The target is a PIN domain-containing nucleotide-binding protein from Acidimicrobiia.

Target sequence: MSANDSAKAAPPKGSSTRSPTGGGRVRPRDVAAPTPALMRLVVDTSVLVGELLRSKGRERLADDRLDLFLPEQMWHEARVELVRRTEGLTRRRSLDPRIGTELAARCLEAIEANVAVIDEAVCAALEDEARARSVRDPQDWPVVACALALSAGVWTNDNDFLGTGVPTWTTETLQAWLGRVEAT

Starting minibinder: SEEVRQIIEEAIRLVEEGRPVEEVEEVLNQYGGDPDDLFAEANESFRENPSSLAIIELLFIMFDFFQ

A model of the two together, with the target as the first chain:
Amino acid sequence: MSANDSAKAAPPKGSSTRSPTGGGRVRPRDVAAPTPALMRLVVDTSVLVGELLRSKGRERLADDRLDLFLPEQMWHEARVELVRRTEGLTRRRSLDPRIGTELAARCLEAIEANVAVIDEAVCAALEDEARARSVRDPQDWPVVACALALSAGVWTNDNDFLGTGVPTWTTETLQAWLGRVEAT
Amino acid sequence: SEEVRQIIEEAIRLVEEGRPVEEVEEVLNQYGGDPDDLFAEANESFRENPSSLAIIELLFIMFDFFQ
Repeated sequence: MSANDSAKAAPPKGSSTRSPTGGGRVRPRDVAAPTPALMRLVVDTSVLVGELLRSKGRERLADDRLDLFLPEQMWHEARVELVRRTEGLTRRRSLDPRIGTELAARCLEAIEANVAVIDEAVCAALEDEARARSVRDPQDWPVVACALALSAGVWTNDNDFLGTGVPTWTTETLQAWLGRVEAT
Repeated sequence: SEEVRQIIEEAIRLVEEGRPVEEVEEVLNQYGGDPDDLFAEANESFRENPSSLAIIELLFIMFDFFQ
């Protein structure tokens, strides 16, 4: 089922230092053992936006088994698109504009809570390699570069990542993997 | 309409009780008319009950995009 190598998760520890609080240091298991990351994924912008506008999608984004990343360039685009999408949704249905504002705010909070934004310079260091791999859609290179830099897969429903040499997961295959790990 | 209002009110109650989203969807699916009616009623309820935001999100999922 999982043809991707993402099931062999690399240990991603040491990448985040935002809160040094380590307070509530940990049960012995948490401190001593290097546990493999369950699934490290760079999330495609279109997937991220779609997930943020769905209750089930927000649940998946918050799932502790996922370690999610987004290139900084894509983060800026995602923010703009989310505001535009939520305004468009409310306008299309003649809803109170405050609904659009509240939806956008909930989406941005979810990104800040669940997705690590990766500095543009990290991706730029791998631009030539990533562009060489992004034959089907050259615009995908920052996602590919981010995945290479982090030894991560890509969460996408787009076929344009085929042939890049980076493991890919669709929402459907990711959800199946999550259910198998949980349900057993 | 009264049918639509009752459906939206029950959906909001389920959300406030923390019921699974599938139960809320089932209630909203009881309405066989134009989804615009559900959106309009949920929009009206939003002014007085912020929990309606969750209903409106779910209506977008059910009828507009999230396939």

All structures and effects on binding here are computed estimates, presumably reasonable but never measured.

According to the structural model, N43L/F46I/E57M greatly decreases binding. In the starting binder, N43 touches target L95 and hydrogen bonds to the D96 backbone, F46 lies against target R98 and I99, and E57 pairs with target R58 and R106. The variant cannot be placed reliably, so no single change can be blamed.

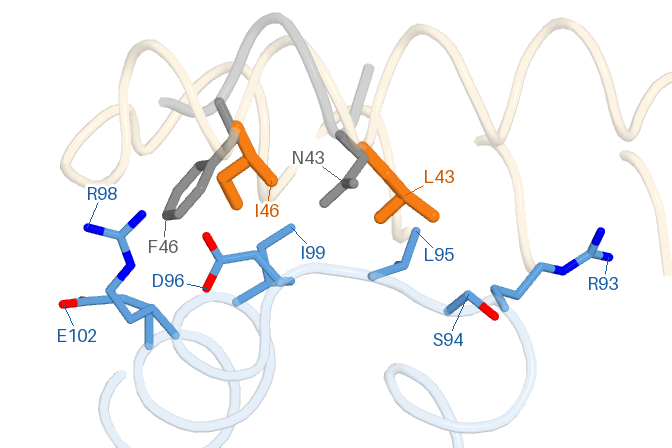
N43L and F46I overlaid on the starting pose near target L95, D96, R98 and I99, with old side chains gray, new ones orange and target residues blue. Only one of the repeated predictions is pictured each time, with dashes for its possible hydrogen bonds; some don't hold up in repeat predictions, and the text doesn't count them.

Due to E57Q, the predicted interaction is strongly reinforced. Glutamine gives up the salt bridges and only grazes target R58, but the binder shifts. Its V21, I56 and L59 gain contact with target S55, E102 and I99 respectively, while binder L53 leaves target I99, E102 and L103. The benefit probably comes from this new seating more than from the glutamine's own contact. This design becomes the current lead.

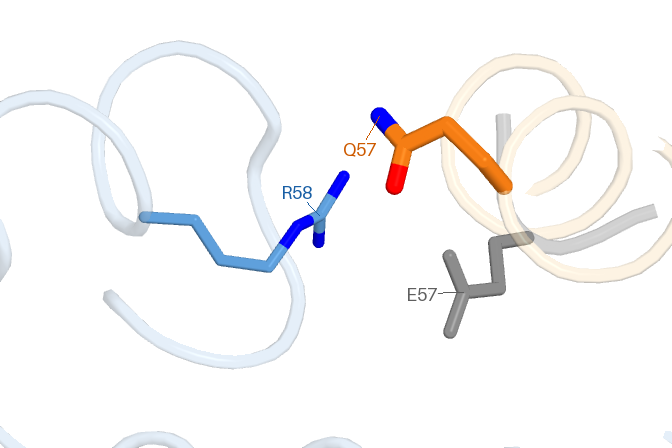
E57Q beside target R58, with the old binder overlaid on the new pose.

After V27I/E48A/Q57E, the binder is expected to show a large loss in affinity relative to the current lead. Binder positions 27 and 48 make no lasting target contact. E57 again bridges target R58 and R106, and the pose shifts, pulling binder I56 and L59 off target E102 and I99. That partial return to the starting arrangement may explain the loss, though Q57E isn't isolated here.

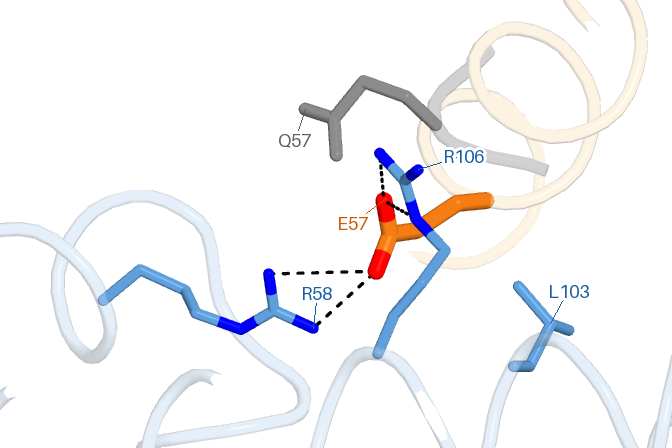
Q57E near target R58, L103 and R106, with the old binder overlaid on the new pose.

The S45H variant is predicted to associate about as readily as the current lead. Neither serine nor histidine at this spot on binder helix 3 engages the target, and the lead stays as it is.

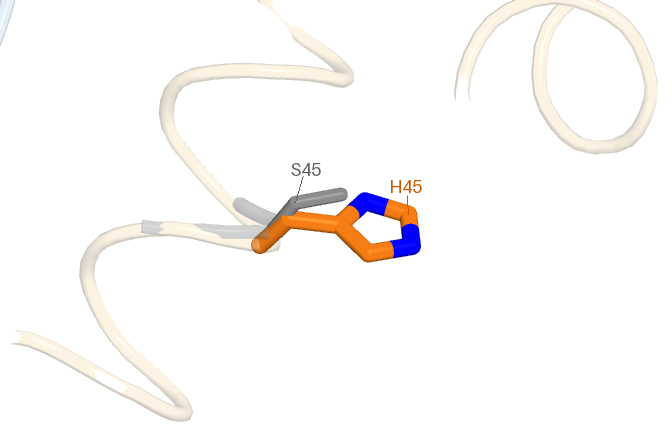
S45H, with no target residue close enough to draw.

With F63H in place, the binder underperforms the current lead in the model. F63, on binder helix 4, nestles among target L89, L95 and L103, whereas histidine keeps only L89. A smaller, more polar ring is probably a poor match for this leucine patch.

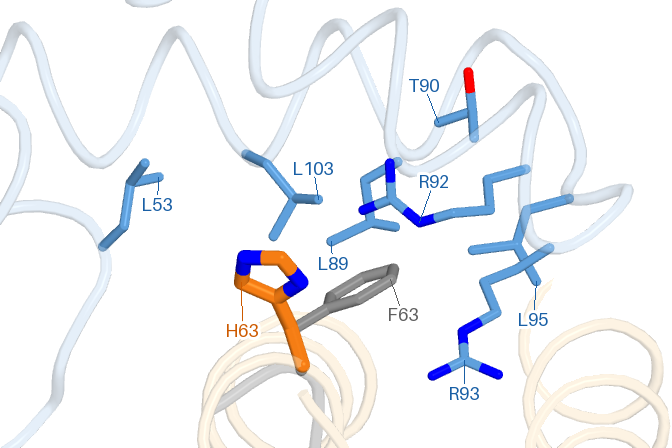
F63H among target L89, L95 and L103.

According to the prediction, F46L sharply decreases binding. From binder helix 3, the phenylalanine spans target D96, R98 and I99, but leucine reaches only I99. Binder N43 also loses its hydrogen bond to the target backbone. Hydrophobicity alone seems insufficient here: the broad ring probably covers more surface and helps keep the helix seated.

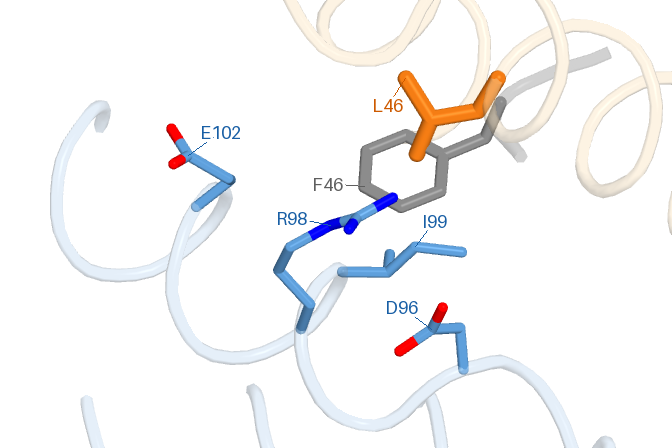
F46L beside target D96, R98, I99 and E102.

Due to F39Q/R47Y/D64L, the modelled interaction is badly undermined. In the current lead, F39 rests on target R93 and L95, R47 forms a salt bridge with target D96, and D64 pairs with target R54 and hydrogen bonds to the S55 backbone. The variant has no dependable pose. Losing a packing ring along with complementary charges could account for that, but their shares can't be separated.

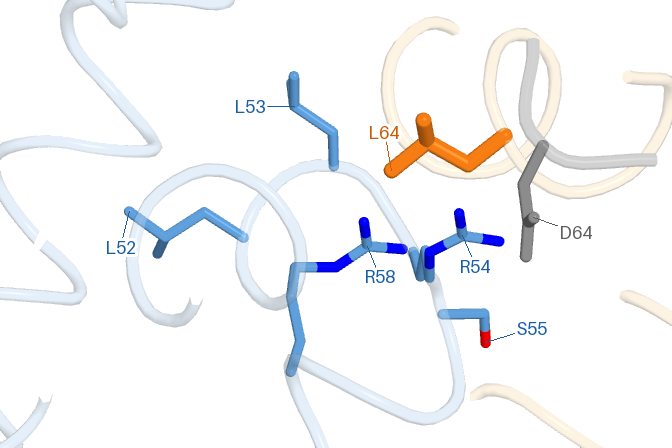
D64L near target R54, S55 and R58.

After V15I/E44K/S45H, the binder is expected to show roughly the same affinity as the current lead. None of these positions holds a target contact, before or after. Binder L53 slips off target R106 at no apparent cost, and the design is not taken forward.

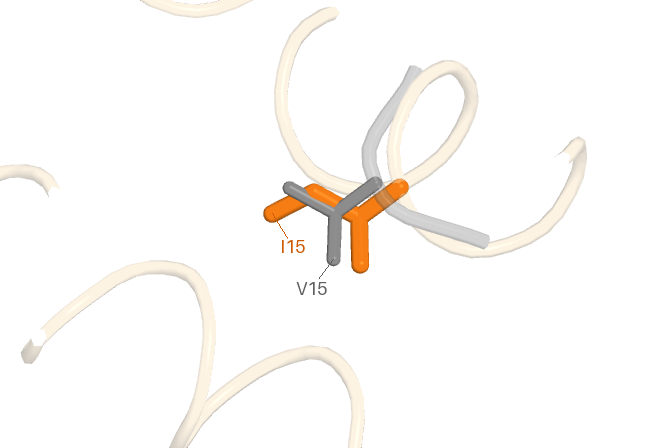
V15I, with no target residue within drawing distance.

The E22A/R47T/F66Y variant is predicted to associate far less readily than the current lead. Alanine drops binder E22's faint contact with target K56, and threonine cannot keep R47's salt bridge to target D96. Binder residue 66 loses its backbone hydrogen bond to target R93, with the tyrosine merely brushing target R54 and R85. The lost polar links are plausible causes, though none is tested alone.

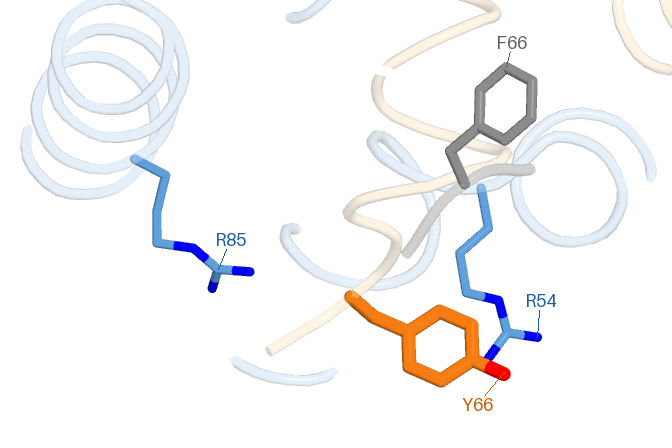
F66Y near target R54 and R85, with the old binder overlaid on the new pose.

With E44K in place, the binder about matches the current lead in predicted binding. This helix 3 position has no persistent target partner with either charge, which probably explains the tolerance. The change isn't kept.

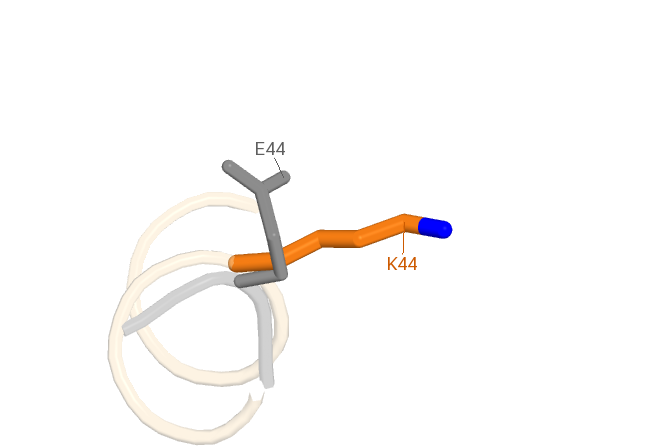
E44K, with no target residue near enough to show.

According to the structural model, I61V leaves binding essentially unaffected. Binder I61 only skims target S55 and R58, and valine still skims S55. Trimming such a marginal contact seems to matter little, and I61 stays.

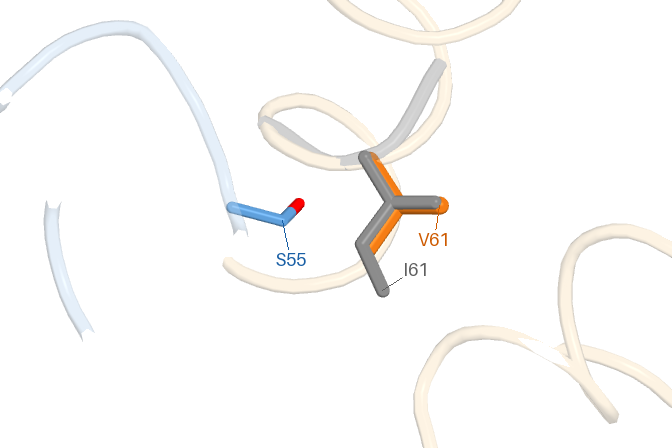
I61V next to target S55.

Due to P50D/L59E/Q67S, the computed interaction is severely weakened. The binder's loop positions 50 and 67 lose light contacts with target R98 and R54, and binder F66 loses its backbone hydrogen bond to target R93. The new glutamate still lies against target I99, as leucine did. A carboxylate is costly to strip of water against a hydrophobic side chain, so L59E is a reasonable but unproven suspect.

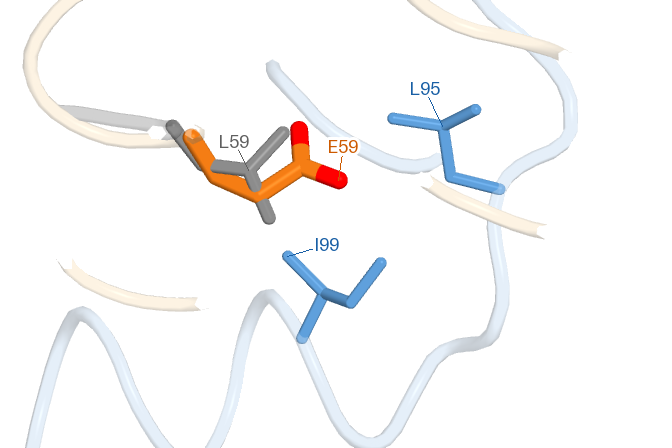
L59E beside target L95 and I99.

After V27I, predicted affinity is about level with the current lead. The extra methyl group on binder helix 2 finds no stable target contact, and valine is retained.

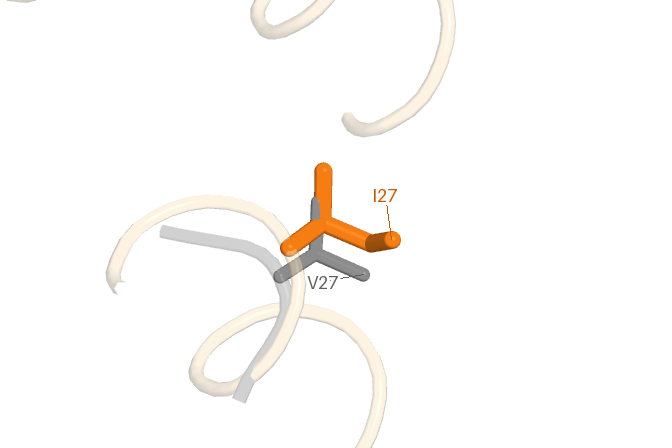
V27I, with no target residue close enough to appear.

The N43R/P50Q/F66A variant is modelled as associating much less readily than the current lead. Arginine still touches target L95, but hydrogen bonds to the target backbone at S94 instead of D96. Binder F46 and R47 also lose hold of target D96, while binder positions 50 and 66 loosen from target R98 and R93. Disruption around D96 may matter most, although any of the changes could contribute.

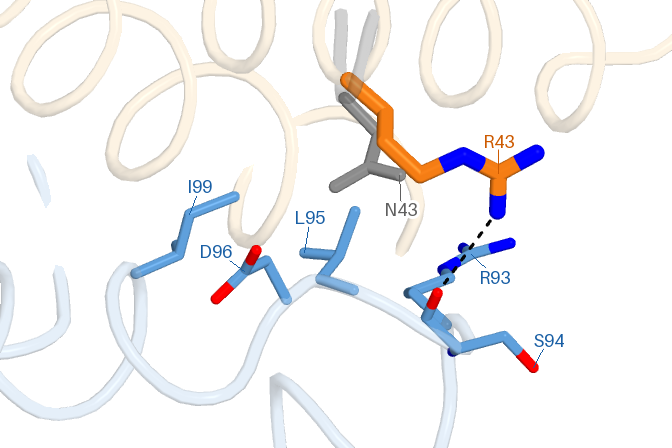
N43R near target S94, L95 and D96.

With N43W in place, the binder falls far short of the current lead in predicted binding, and no trustworthy pose emerges. This isolates binder position 43. Asparagine's compact amide fits beside target L95 and bonds to the D96 backbone, a job that the bulky indole probably cannot do.

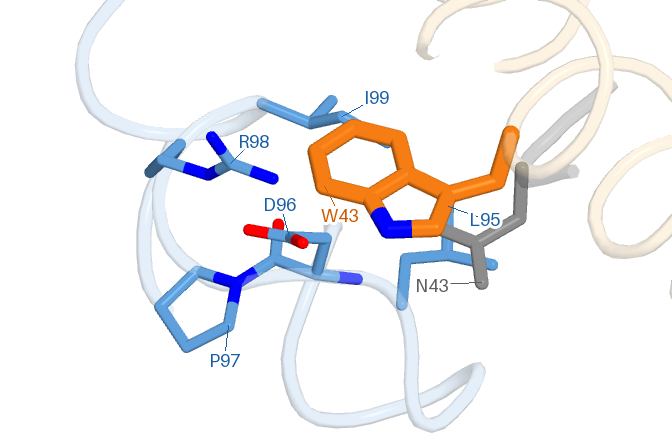
N43W overlaid on the earlier pose, near target L95, D96, P97 and R98.

According to the model, V15I/S45H/Q57E increases binding, and this design becomes the current lead. Binder I15 and H45 make no lasting target contact. E57 pairs with target R58 and hydrogen bonds to target S55, without its earlier bridge to R106. Binder F60 gains contact with target L53, while binder D64 releases the target S55 backbone.

Glutamate at 57 thus appears in both weaker and stronger predicted designs, suggesting that its value depends on its partners and the pose. V15I and S45H looked neutral earlier, and the contacts don't explain why this combination settles differently, so the credit goes to the whole set.

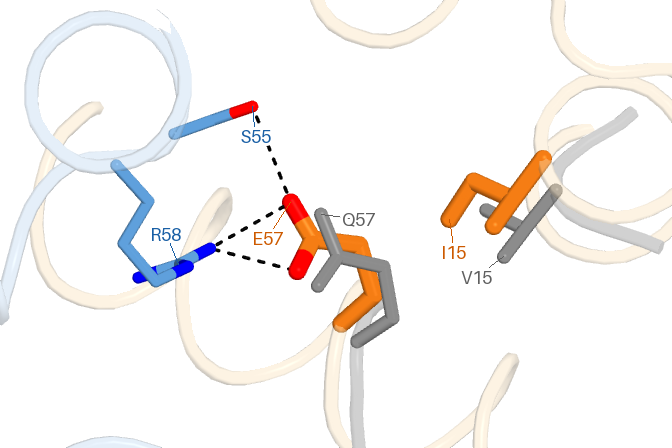
Q57E and V15I, with target S55 and R58.

With the D36E change, the predicted interaction is largely undisturbed. Either acid on binder helix 3 forms a salt bridge with target R93, whose flexible side chain presumably accommodates the extra length. D36 stays.

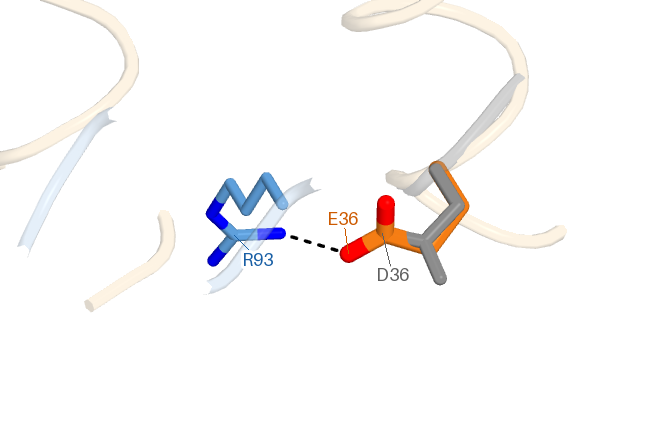
D36E beside target R93.

After V21W, the binder is expected to be about on par in affinity with the current lead. Tryptophan on binder helix 2 leans on target S55 and K56, as valine does. Binder D64 regains the target S55 backbone, but binder E22, E57 and F60 lose their links to target K56, S55 and L53 respectively. The bulk seems to reshuffle contacts without net benefit, and it isn't kept.

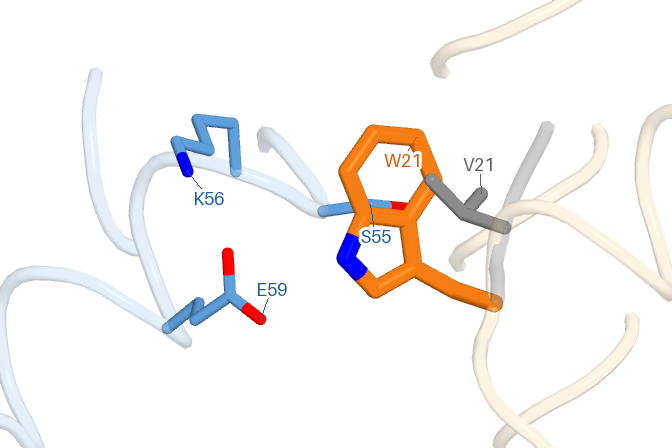
V21W near target S55, K56 and E59.

The best design overall is V15I/S45H relative to the start, since position 57 has returned to glutamate. Its predicted binding is far better than the start's, and its interface is modelled with confidence. Neither remaining change steadily touches the target, so their effect is presumably indirect.

Final sequence: SEEVRQIIEEAIRLIEEGRPVEEVEEVLNQYGGDPDDLFAEANEHFRENPSSLAIIELLFIMFDFFQ

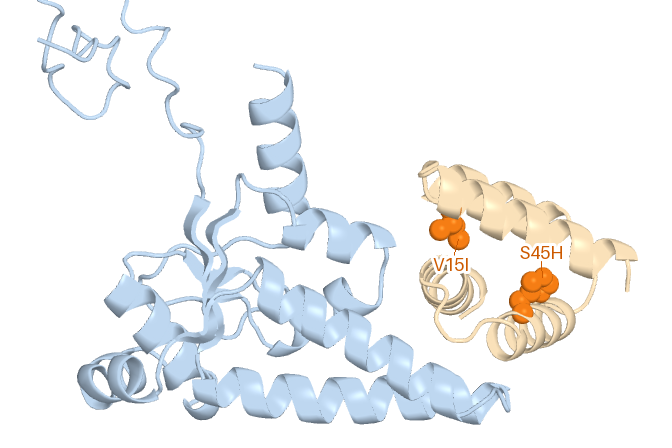
The final complex, with the target pale blue, the binder pale orange and the V15I and S45H side chains as orange spheres.

For this target, the predictions favor a hydrophobic face on binder helices 3 and 4. Keep phenylalanine at 46, against target R98 and I99, and at 63, among target L89, L95 and L103. Keep the compact asparagine at 43 for the target D96 backbone. Single changes support each of these choices. Binder F39, L59 and F60 extend the packing, though their evidence comes only from combined changes or contacts.

Around that face, the predictions favor complementary charges: an acid at binder 36 for target R93, binder R47 for target D96, binder D64 for target R54 and, more tentatively, binder E22 for target K56. Binder E57 fares best when it engages target S55 and R58, without R106. Binder positions 21, 27, 44 and 61 tolerate the replacements tried. Avoid bulk at 43, leucine at 46, histidine at 63 and probably charge at 59, and judge any added salt bridge by the pose that comes with it.